An aspartate sits in the middle of this site, in a target loop that runs beneath both antibody chains. The target is the crossover junction endodeoxyribonuclease RusA, and the binder is an antibody Fv. None of these binders has been made or assayed, so every structure and every effect on binding is a prediction.

Target sequence: METVRLELPIPPLVNHYWRHITIKGTPRTLISARGRDFRKNVMQIVGDEKKALKIDSRVKVNVVVCPPDRRKRDIDGYLKALLDSLTHAGVWLDDEQVDSIYITRGEVVKGGKAVVEILPMEV

Starting design: VH: EVQLVESGGGLMRPGGSLKLSCAASGFHFSNNGISWVRQTPEKRLEWVAYIRWSGFKKYYADTEKGRFTISRDNAKNTLYLQLSSLKIEDTAMYYCVRYGGSGYSTYYWGQGTSVTVSS VL: DIKMTQSPSSMYASLGERVTFTCKASQDVRWNVSWFQQRPGKSPKTLIYRADGLADGVPSRFSGSGSGQDYSLTISSLEYEDMGVYFCLQYYERIRTFGGGTKLELK

Computed backbone of the complex, before any changes:
Amino acid sequence: METVRLELPIPPLVNHYWRHITIKGTPRTLISARGRDFRKNVMQIVGDEKKALKIDSRVKVNVVVCPPDRRKRDIDGYLKALLDSLTHAGVWLDDEQVDSIYITRGEVVKGGKAVVEILPMEV
Amino acid sequence: EVQLVESGGGLMRPGGSLKLSCAASGFHFSNNGISWVRQTPEKRLEWVAYIRWSGFKKYYADTEKGRFTISRDNAKNTLYLQLSSLKIEDTAMYYCVRYGGSGYSTYYWGQGTSVTVSS
Amino acid sequence: DIKMTQSPSSMYASLGERVTFTCKASQDVRWNVSWFQQRPGKSPKTLIYRADGLADGVPSRFSGSGSGQDYSLTISSLEYEDMGVYFCLQYYERIRTFGGGTKLELK
Repeated sequence: METVRLELPIPPLVNHYWRHITIKGTPRTLISARGRDFRKNVMQIVGDEKKALKIDSRVKVNVVVCPPDRRKRDIDGYLKALLDSLTHAGVWLDDEQVDSIYITRGEVVKGGKAVVEILPMEV
Repeated sequence: EVQLVESGGGLMRPGGSLKLSCAASGFHFSNNGISWVRQTPEKRLEWVAYIRWSGFKKYYADTEKGRFTISRDNAKNTLYLQLSSLKIEDTAMYYCVRYGGSGYSTYYWGQGTSVTVSS
Repeated sequence: DIKMTQSPSSMYASLGERVTFTCKASQDVRWNVSWFQQRPGKSPKTLIYRADGLADGVPSRFSGSGSGQDYSLTISSLEYEDMGVYFCLQYYERIRTFGGGTKLELK
């Protein structure tokens, strides 16, 4: 069984990844500055490691998020930025092909990080 | 080992219809996207159509202009291509092609089935 | 659609020669390039995945390289069994496109 592994900066929480604004009475969602920075970093890491694989199958994703401090954060709040940025970087085709996500809070690490493993949907 | 076996090709007149099949084995067919690729008599390779594992997402090359329908039967591990309103330019060897494998990066080709359209 | 311009269209080479084929993409395709060999009367066979990865069972005399828009396939020492047509493919975007092919013939 082959695993695709990436070590990434900690994703921004979902509330810091998108900006929700209204233009002429129409709601719009735009990516924030933090979101753009995170996408850029993910794009570079994926590119440098040649992991823009365009995976064309259903997958499982395991995530360990190591926060930068002990502040309380909802663990699922990292997923939107993480999955969107991996899609944008071309690791897979879109996030609908992720059939299983397992996410665990890891140890506190200076600056934070996220370790992502992508596995085939077996049997 | 991955095996892709195409069938259903033949000699057709313009305007005819034909349904191609691809029997798949050696991998989890229902977890994978899969494609049809054709090779013209001039030896040029053309991507024809793609279908996701569920059958809901399908993509076609612009050159078919809605004349072809890709489908799959996951219970039978079989991919289909319905060719309609056939033209002489549809003459080609038709291959079933999978992208994936243990590295997620390998293309697997069938042996092909021949379609000839002539008047 | 991303155009893949493959050159040369045909080539004559002698046994033992080093030969190189090129593909130029109309935009950056970020290593999403595969190379295929097609021997007469056979279906295409994958030689190279992800620009420079050697597929299982492919002889080590084959190698791939490149980045951005420019990619190449090299045979370090040509053998008789290497005669055939070689194709590149980009899979950077959803609609995949092939190069026009390079026919390799014994001189």

Numbering runs sequentially along each chain and follows no antibody scheme. Binder residues are marked VH or VL, and unmarked residues belong to the target. Each mutant is compared with the reference, the best design so far, which at first is the starting design.

The first mutant swaps VH Tyr99 to Trp and VH Tyr104 to Arg. The former tyrosine hydrogen bonds to the Leu53 backbone, and the latter rests against Ile55. The mutant is predicted to bind worse. The tryptophan lies against Lys54 and Asp56, the central aspartate, without that bond, and the arginine finds no steady partner. Either loss could be responsible.

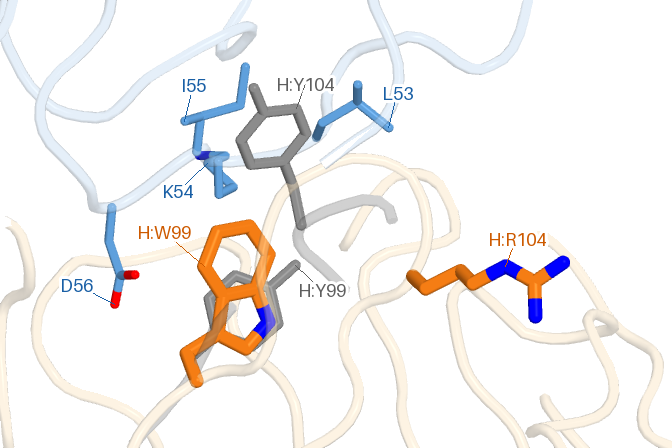
VH Tyr99 to Trp and VH Tyr104 to Arg near Leu53 to Asp56, with the old binder laid onto the new pose, old side chains gray, new ones orange and target residues blue. Only one of the repeated predictions is pictured each time, with dashes for its possible hydrogen bonds; the text follows the consensus of the predictions, so the two can differ.

Next come VL Glu93 to Gly and VL Arg94 to Leu. The glutamate only grazes Lys54, as the arginine does Leu93 and Asp94. Predicted binding is about the same, and the reference stays. Neither new residue keeps a steady contact, which suggests that the old side chains contribute little here.

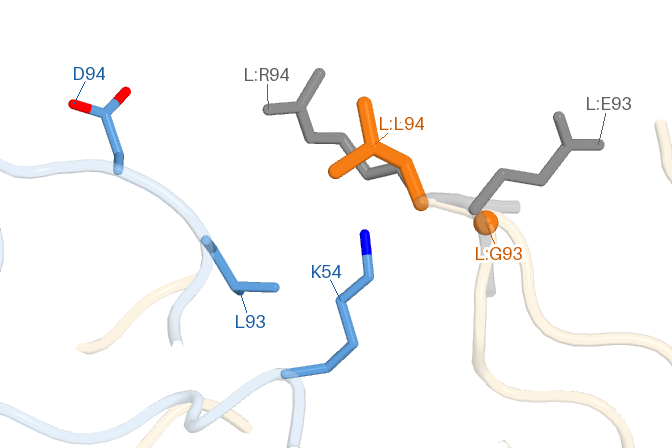
VL Glu93 to Gly and VL Arg94 to Leu, with Lys54, Leu93 and Asp94.

Swapping VH Tyr104 to Asp and VL Arg30 to Glu replaces the ring on Ile55 and an arginine that bonds to the backbones of Met43 and Ala89. This pair is predicted to bind far worse. The mutant cannot be placed reliably on the target, so its contacts are unknown. Plausibly, carboxylates can neither cover a hydrophobic side chain nor donate hydrogen bonds to backbone carbonyls.

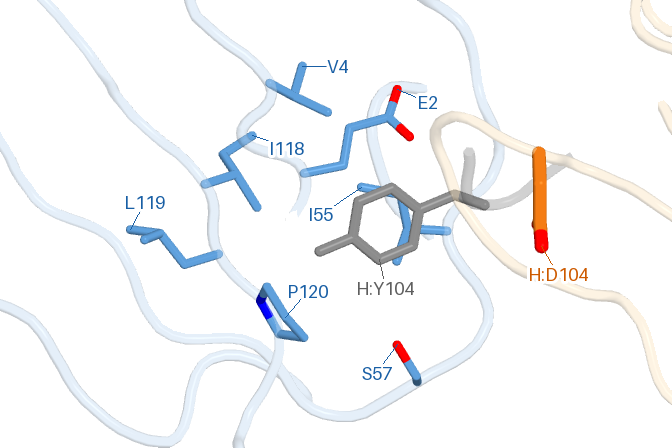
VH Tyr104 to Asp, laid onto the reference pose near Val4, Ile55, Ser57 and Pro120.

Another mutant combines VH Asn31 to His with VH Tyr50 to Leu. The asparagine pairs backbone to backbone with Arg58 and also bonds to the Met121 backbone, while the tyrosine leans on Asp56. The prediction is much worse binding. Histidine keeps the Arg58 pairing but loses Met121, and leucine scarcely reaches Asp56. Both may fit their spaces poorly, though their effects cannot be separated.

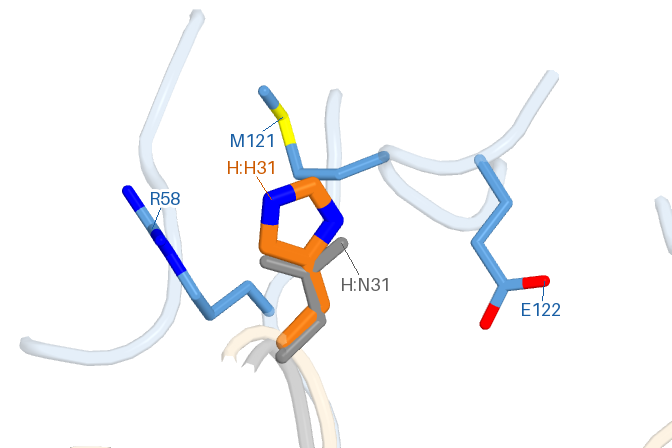
VH Asn31 to His beside Arg58, Met121 and Glu122.

VH Gly33 to Asn comes with VH Trp53 to Gln. The glycine shares a main-chain hydrogen bond with Asp56, and the tryptophan spreads over Asp56, Ser57, Arg58 and Gln97. This mutant is predicted to bind far worse. No dependable complex emerges, but a side chain at VH 33 might crowd the target loop, and glutamine offers much less surface than an indole.

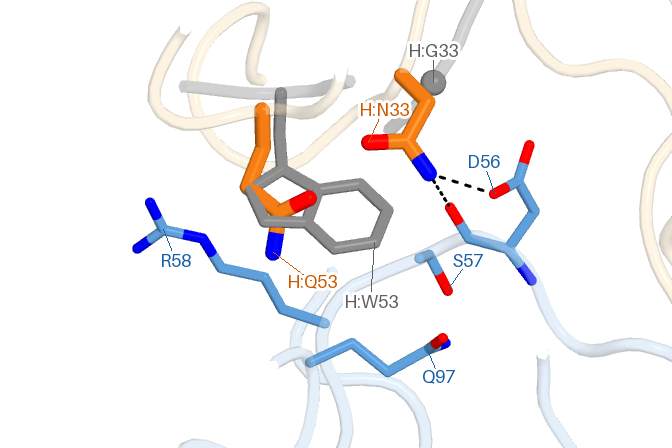
VH Gly33 to Asn and VH Trp53 to Gln, with Asp56, Ser57, Arg58 and Gln97.

The swaps VH Asn31 to Ile and VH Tyr99 to Thr alter residues that bond to target backbone, at Arg58 and Met121 for the first and Leu53 for the second. Binding is predicted to be far worse. Isoleucine holds on to Arg58 and threonine bonds to Asp56, but the Met121 and Leu53 bonds vanish. Isoleucine has no polar side-chain group, and threonine is probably too short to reach Leu53.

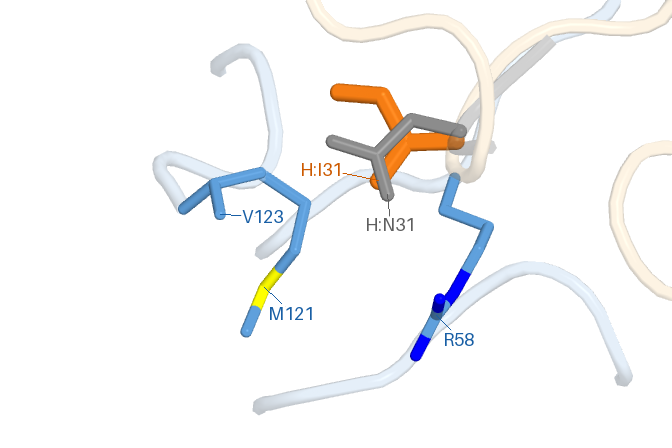
VH Asn31 to Ile near Arg58, Met121 and Val123.

Now take VH His28 to Lys and VH Arg52 to Asn. The histidine touches Val123 and bonds to its backbone, and the arginine lies on Leu93 while forming salt bridges with Asp94 and Glu96. The mutant is predicted to bind better and becomes the reference, carrying both swaps forward. The lysine only brushes Val123, the asparagine hydrogen bonds to Glu96, and VL Arg94 now reaches the Leu93 backbone. These contacts do not readily explain the gain. Since VH Lys57 already pairs with the same two acids in the starting design, the bulky arginine may be dispensable.

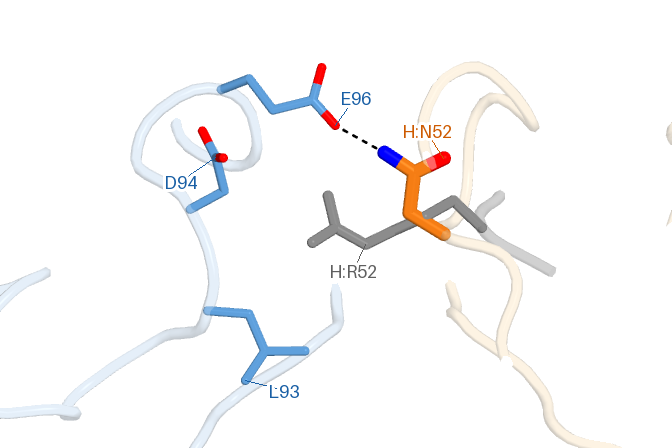
VH Arg52 to Asn facing Leu93, Asp94 and Glu96.

The following mutant swaps VH Trp53 to Phe and VL Arg94 to Lys. In the reference, the tryptophan rests on Arg58 alone and the arginine bonds to the Leu93 backbone. Better binding is predicted, and both swaps join the reference. Phenylalanine contacts Arg58, Glu96 and Gln97, while the lysine hardly meets Leu93. Elsewhere, VH Lys28 and VH Asn32 gain bonds to the Glu122 backbone. The smaller ring may let VH settle more closely, although neither swap is tried alone.

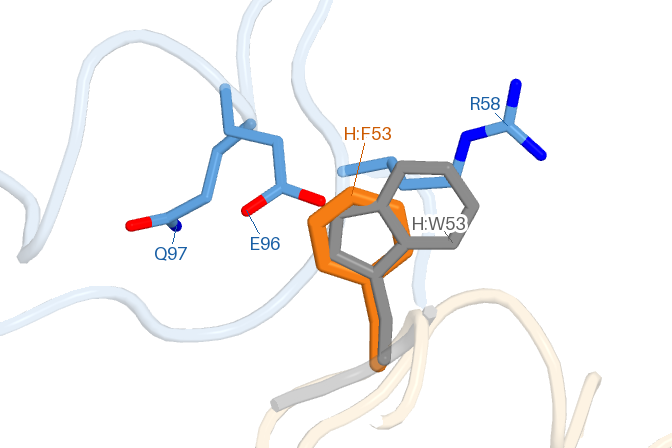
VH Trp53 to Phe among Arg58, Glu96 and Gln97.

VH Phe53 to Tyr is paired with VL Tyr92 to Arg. The phenylalanine touches Arg58, Glu96 and Gln97, and the VL tyrosine bonds to Lys54 through its backbone. The result is predicted to bind worse. Arginine preserves that backbone bond. The new tyrosine bonds to the Glu96 backbone, but VH Ser54 loses its own bond to Glu96, so the added hydroxyl may disturb an existing polar arrangement.

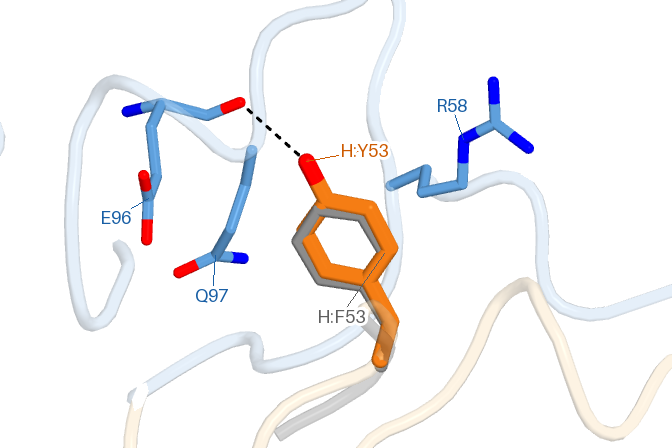
VH Phe53 to Tyr, with Arg58, Glu96 and Gln97.

Two tyrosines enter with VH Gly33 to Tyr and VL Lys94 to Tyr. The glycine pairs with the Asp56 backbone, and the lysine skims Leu93. This design is predicted to bind far worse. The Asp56 pairing survives and both rings add contacts around Leu93, yet VH Lys28 and VH Asn31 lose their bonds to Glu122 and Met121. Extra bulk probably shifts CDR-H1 against the target's tail, so local gains can come with losses farther away.

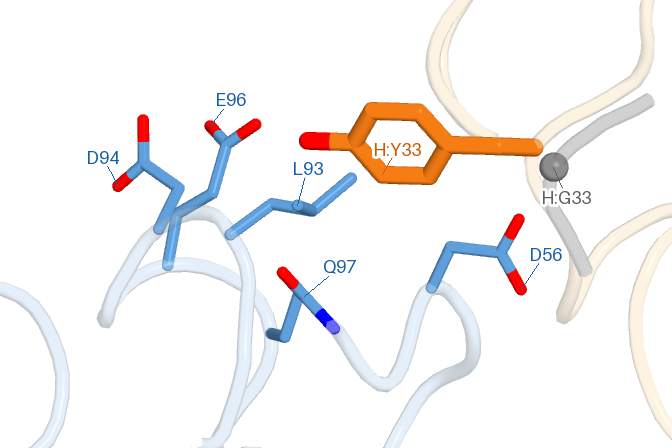
VH Gly33 to Tyr near Asp56, Leu93, Asp94, Glu96 and Gln97.

Consider VH Tyr50 to Lys with VL Asn32 to Tyr. The old tyrosine bonds to Asp56 and covers both it and Leu93, while the asparagine makes faint contact with Ala52 and Lys54. Predicted binding is worse. Lysine forms a salt bridge with Asp56, and the new ring reaches Ala52, Lys54 and the Ala89 backbone, but VL Trp31 leaves Lys50. The charge pair may not repay the lost aromatic packing.

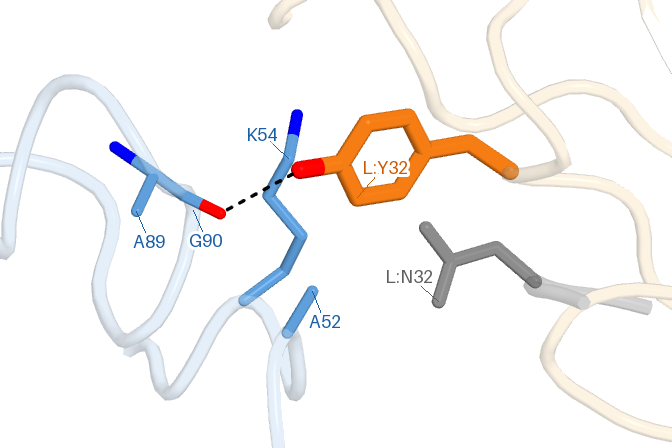
VL Asn32 to Tyr beside Ala52, Lys54, Ala89 and Gly90.

The next swaps are VH Asn32 to Phe and VH Tyr99 to Arg. The asparagine lies against Glu122 and bonds to its backbone, and the tyrosine bonds to the Leu53 backbone. Together they are predicted to make binding worse. Arginine keeps the Leu53 bond and adds one to Lys54, whereas phenylalanine sits on Ser57 instead of Glu122. VH Lys28 also loses its Glu122 bond, and VH Tyr50 its Asp56 bond. A looser hold on the tail is one likely cause.

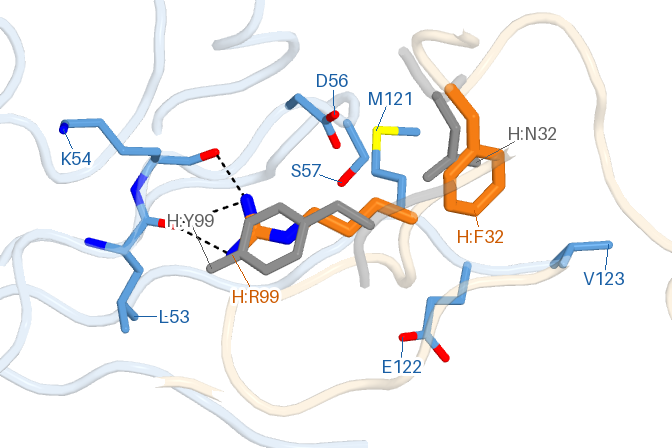
VH Asn32 to Phe and VH Tyr99 to Arg, with Leu53, Lys54, Asp56, Ser57 and Glu122.

VH Tyr104 to His accompanies VL Tyr91 to Arg. In this reference, the VH tyrosine touches Ile55, Pro120 and Glu122 and bonds to Asp56 and Ser57. The VL tyrosine lies along Lys54 and makes a backbone bond to it. Far worse binding is predicted. Histidine retains Ile55 and Asp56 but gives up the rest, and the CDR-H1 bonds to Glu122 disappear. The arginine gains a salt bridge with Asp56, which apparently cannot compensate.

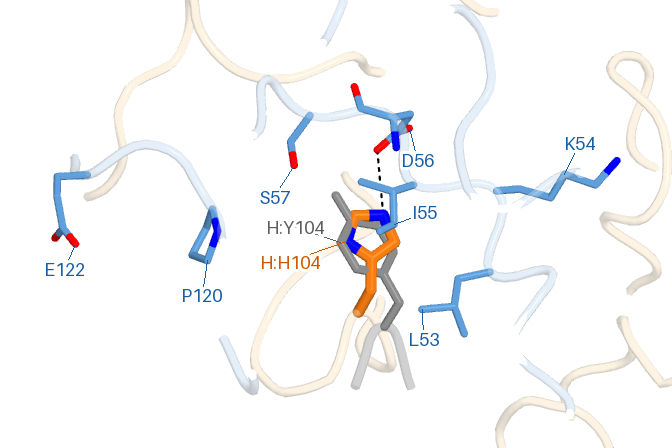
VH Tyr104 to His near Ile55, Asp56, Ser57, Pro120 and Glu122.

At the same positions, VH Tyr104 to Phe and VL Tyr91 to Trp remove the hydroxyl from the ring beside Asp56 and Ser57 and enlarge the ring on Lys54. The mutant is predicted to bind far worse. Phenylalanine lies among Val4, Leu53, Ile55 and Pro120, and tryptophan against Leu53 and Lys54, with neither making a hydrogen bond. CDR-H1 again loses contacts with the tail. The hydroxyl may anchor the VH ring, but the tryptophan could share the blame.

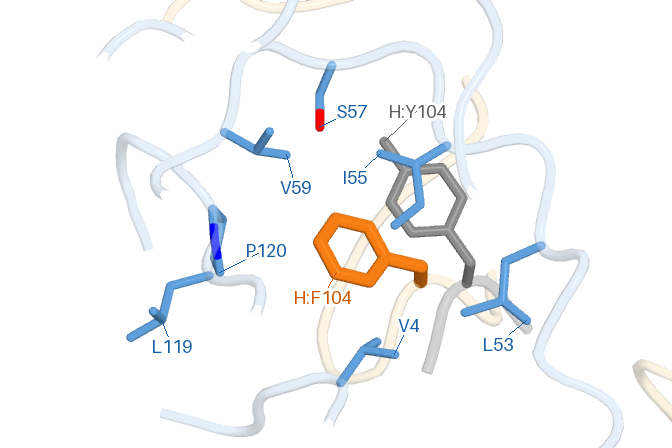
VH Tyr104 to Phe among Val4, Leu53, Ile55, Ser57 and Pro120.

The best design overall carries VH His28 to Lys, VH Arg52 to Asn, VH Trp53 to Phe and VL Arg94 to Lys. It is predicted to bind far better than the starting design, and its interface is modelled with confidence.

Final design: VH: EVQLVESGGGLMRPGGSLKLSCAASGFKFSNNGISWVRQTPEKRLEWVAYINFSGFKKYYADTEKGRFTISRDNAKNTLYLQLSSLKIEDTAMYYCVRYGGSGYSTYYWGQGTSVTVSS VL: DIKMTQSPSSMYASLGERVTFTCKASQDVRWNVSWFQQRPGKSPKTLIYRADGLADGVPSRFSGSGSGQDYSLTISSLEYEDMGVYFCLQYYEKIRTFGGGTKLELK

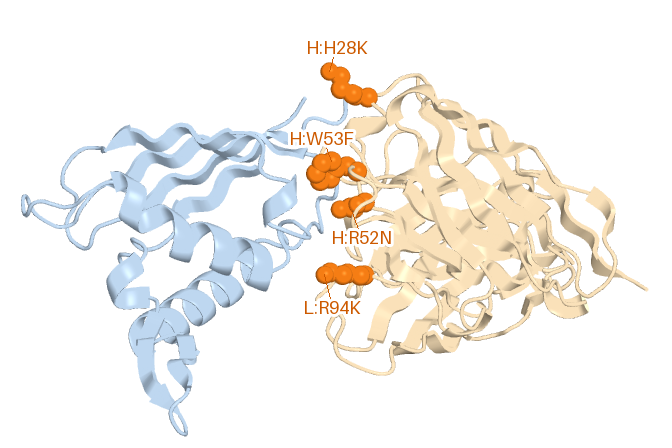
The whole final complex, with the target pale blue, the binder pale orange and the side chains that differ from the start as orange spheres.

The predictions favor a binder that holds both the loop from Leu53 to Arg58 and the tail from Pro120 to Val123, with many hydrogen bonds to their backbones. That means tyrosines at VH 50, VH 99, VH 104 and VL 91, asparagines at VH 31 and VH 32, and glycine at VH 33. Near Glu96, they favor a small polar residue at VH 52 and a plain phenyl ring at VH 53, with VH Lys57 supplying the charge for Asp94. VL Arg30, VL Trp31, VL Arg50 and VL Asp52 cover the flank from Met43 to Leu53, while VL 93 and VL 94 appear more tolerant.

The changes to avoid are bulk at VH 33, acids at VH 104 and VL 30, and trading the central tyrosines for charges, even when a salt bridge results. Because every mutant carries two swaps, each preference is an inference, but added contacts repeatedly fail to improve predicted binding when bonds to the tail are lost.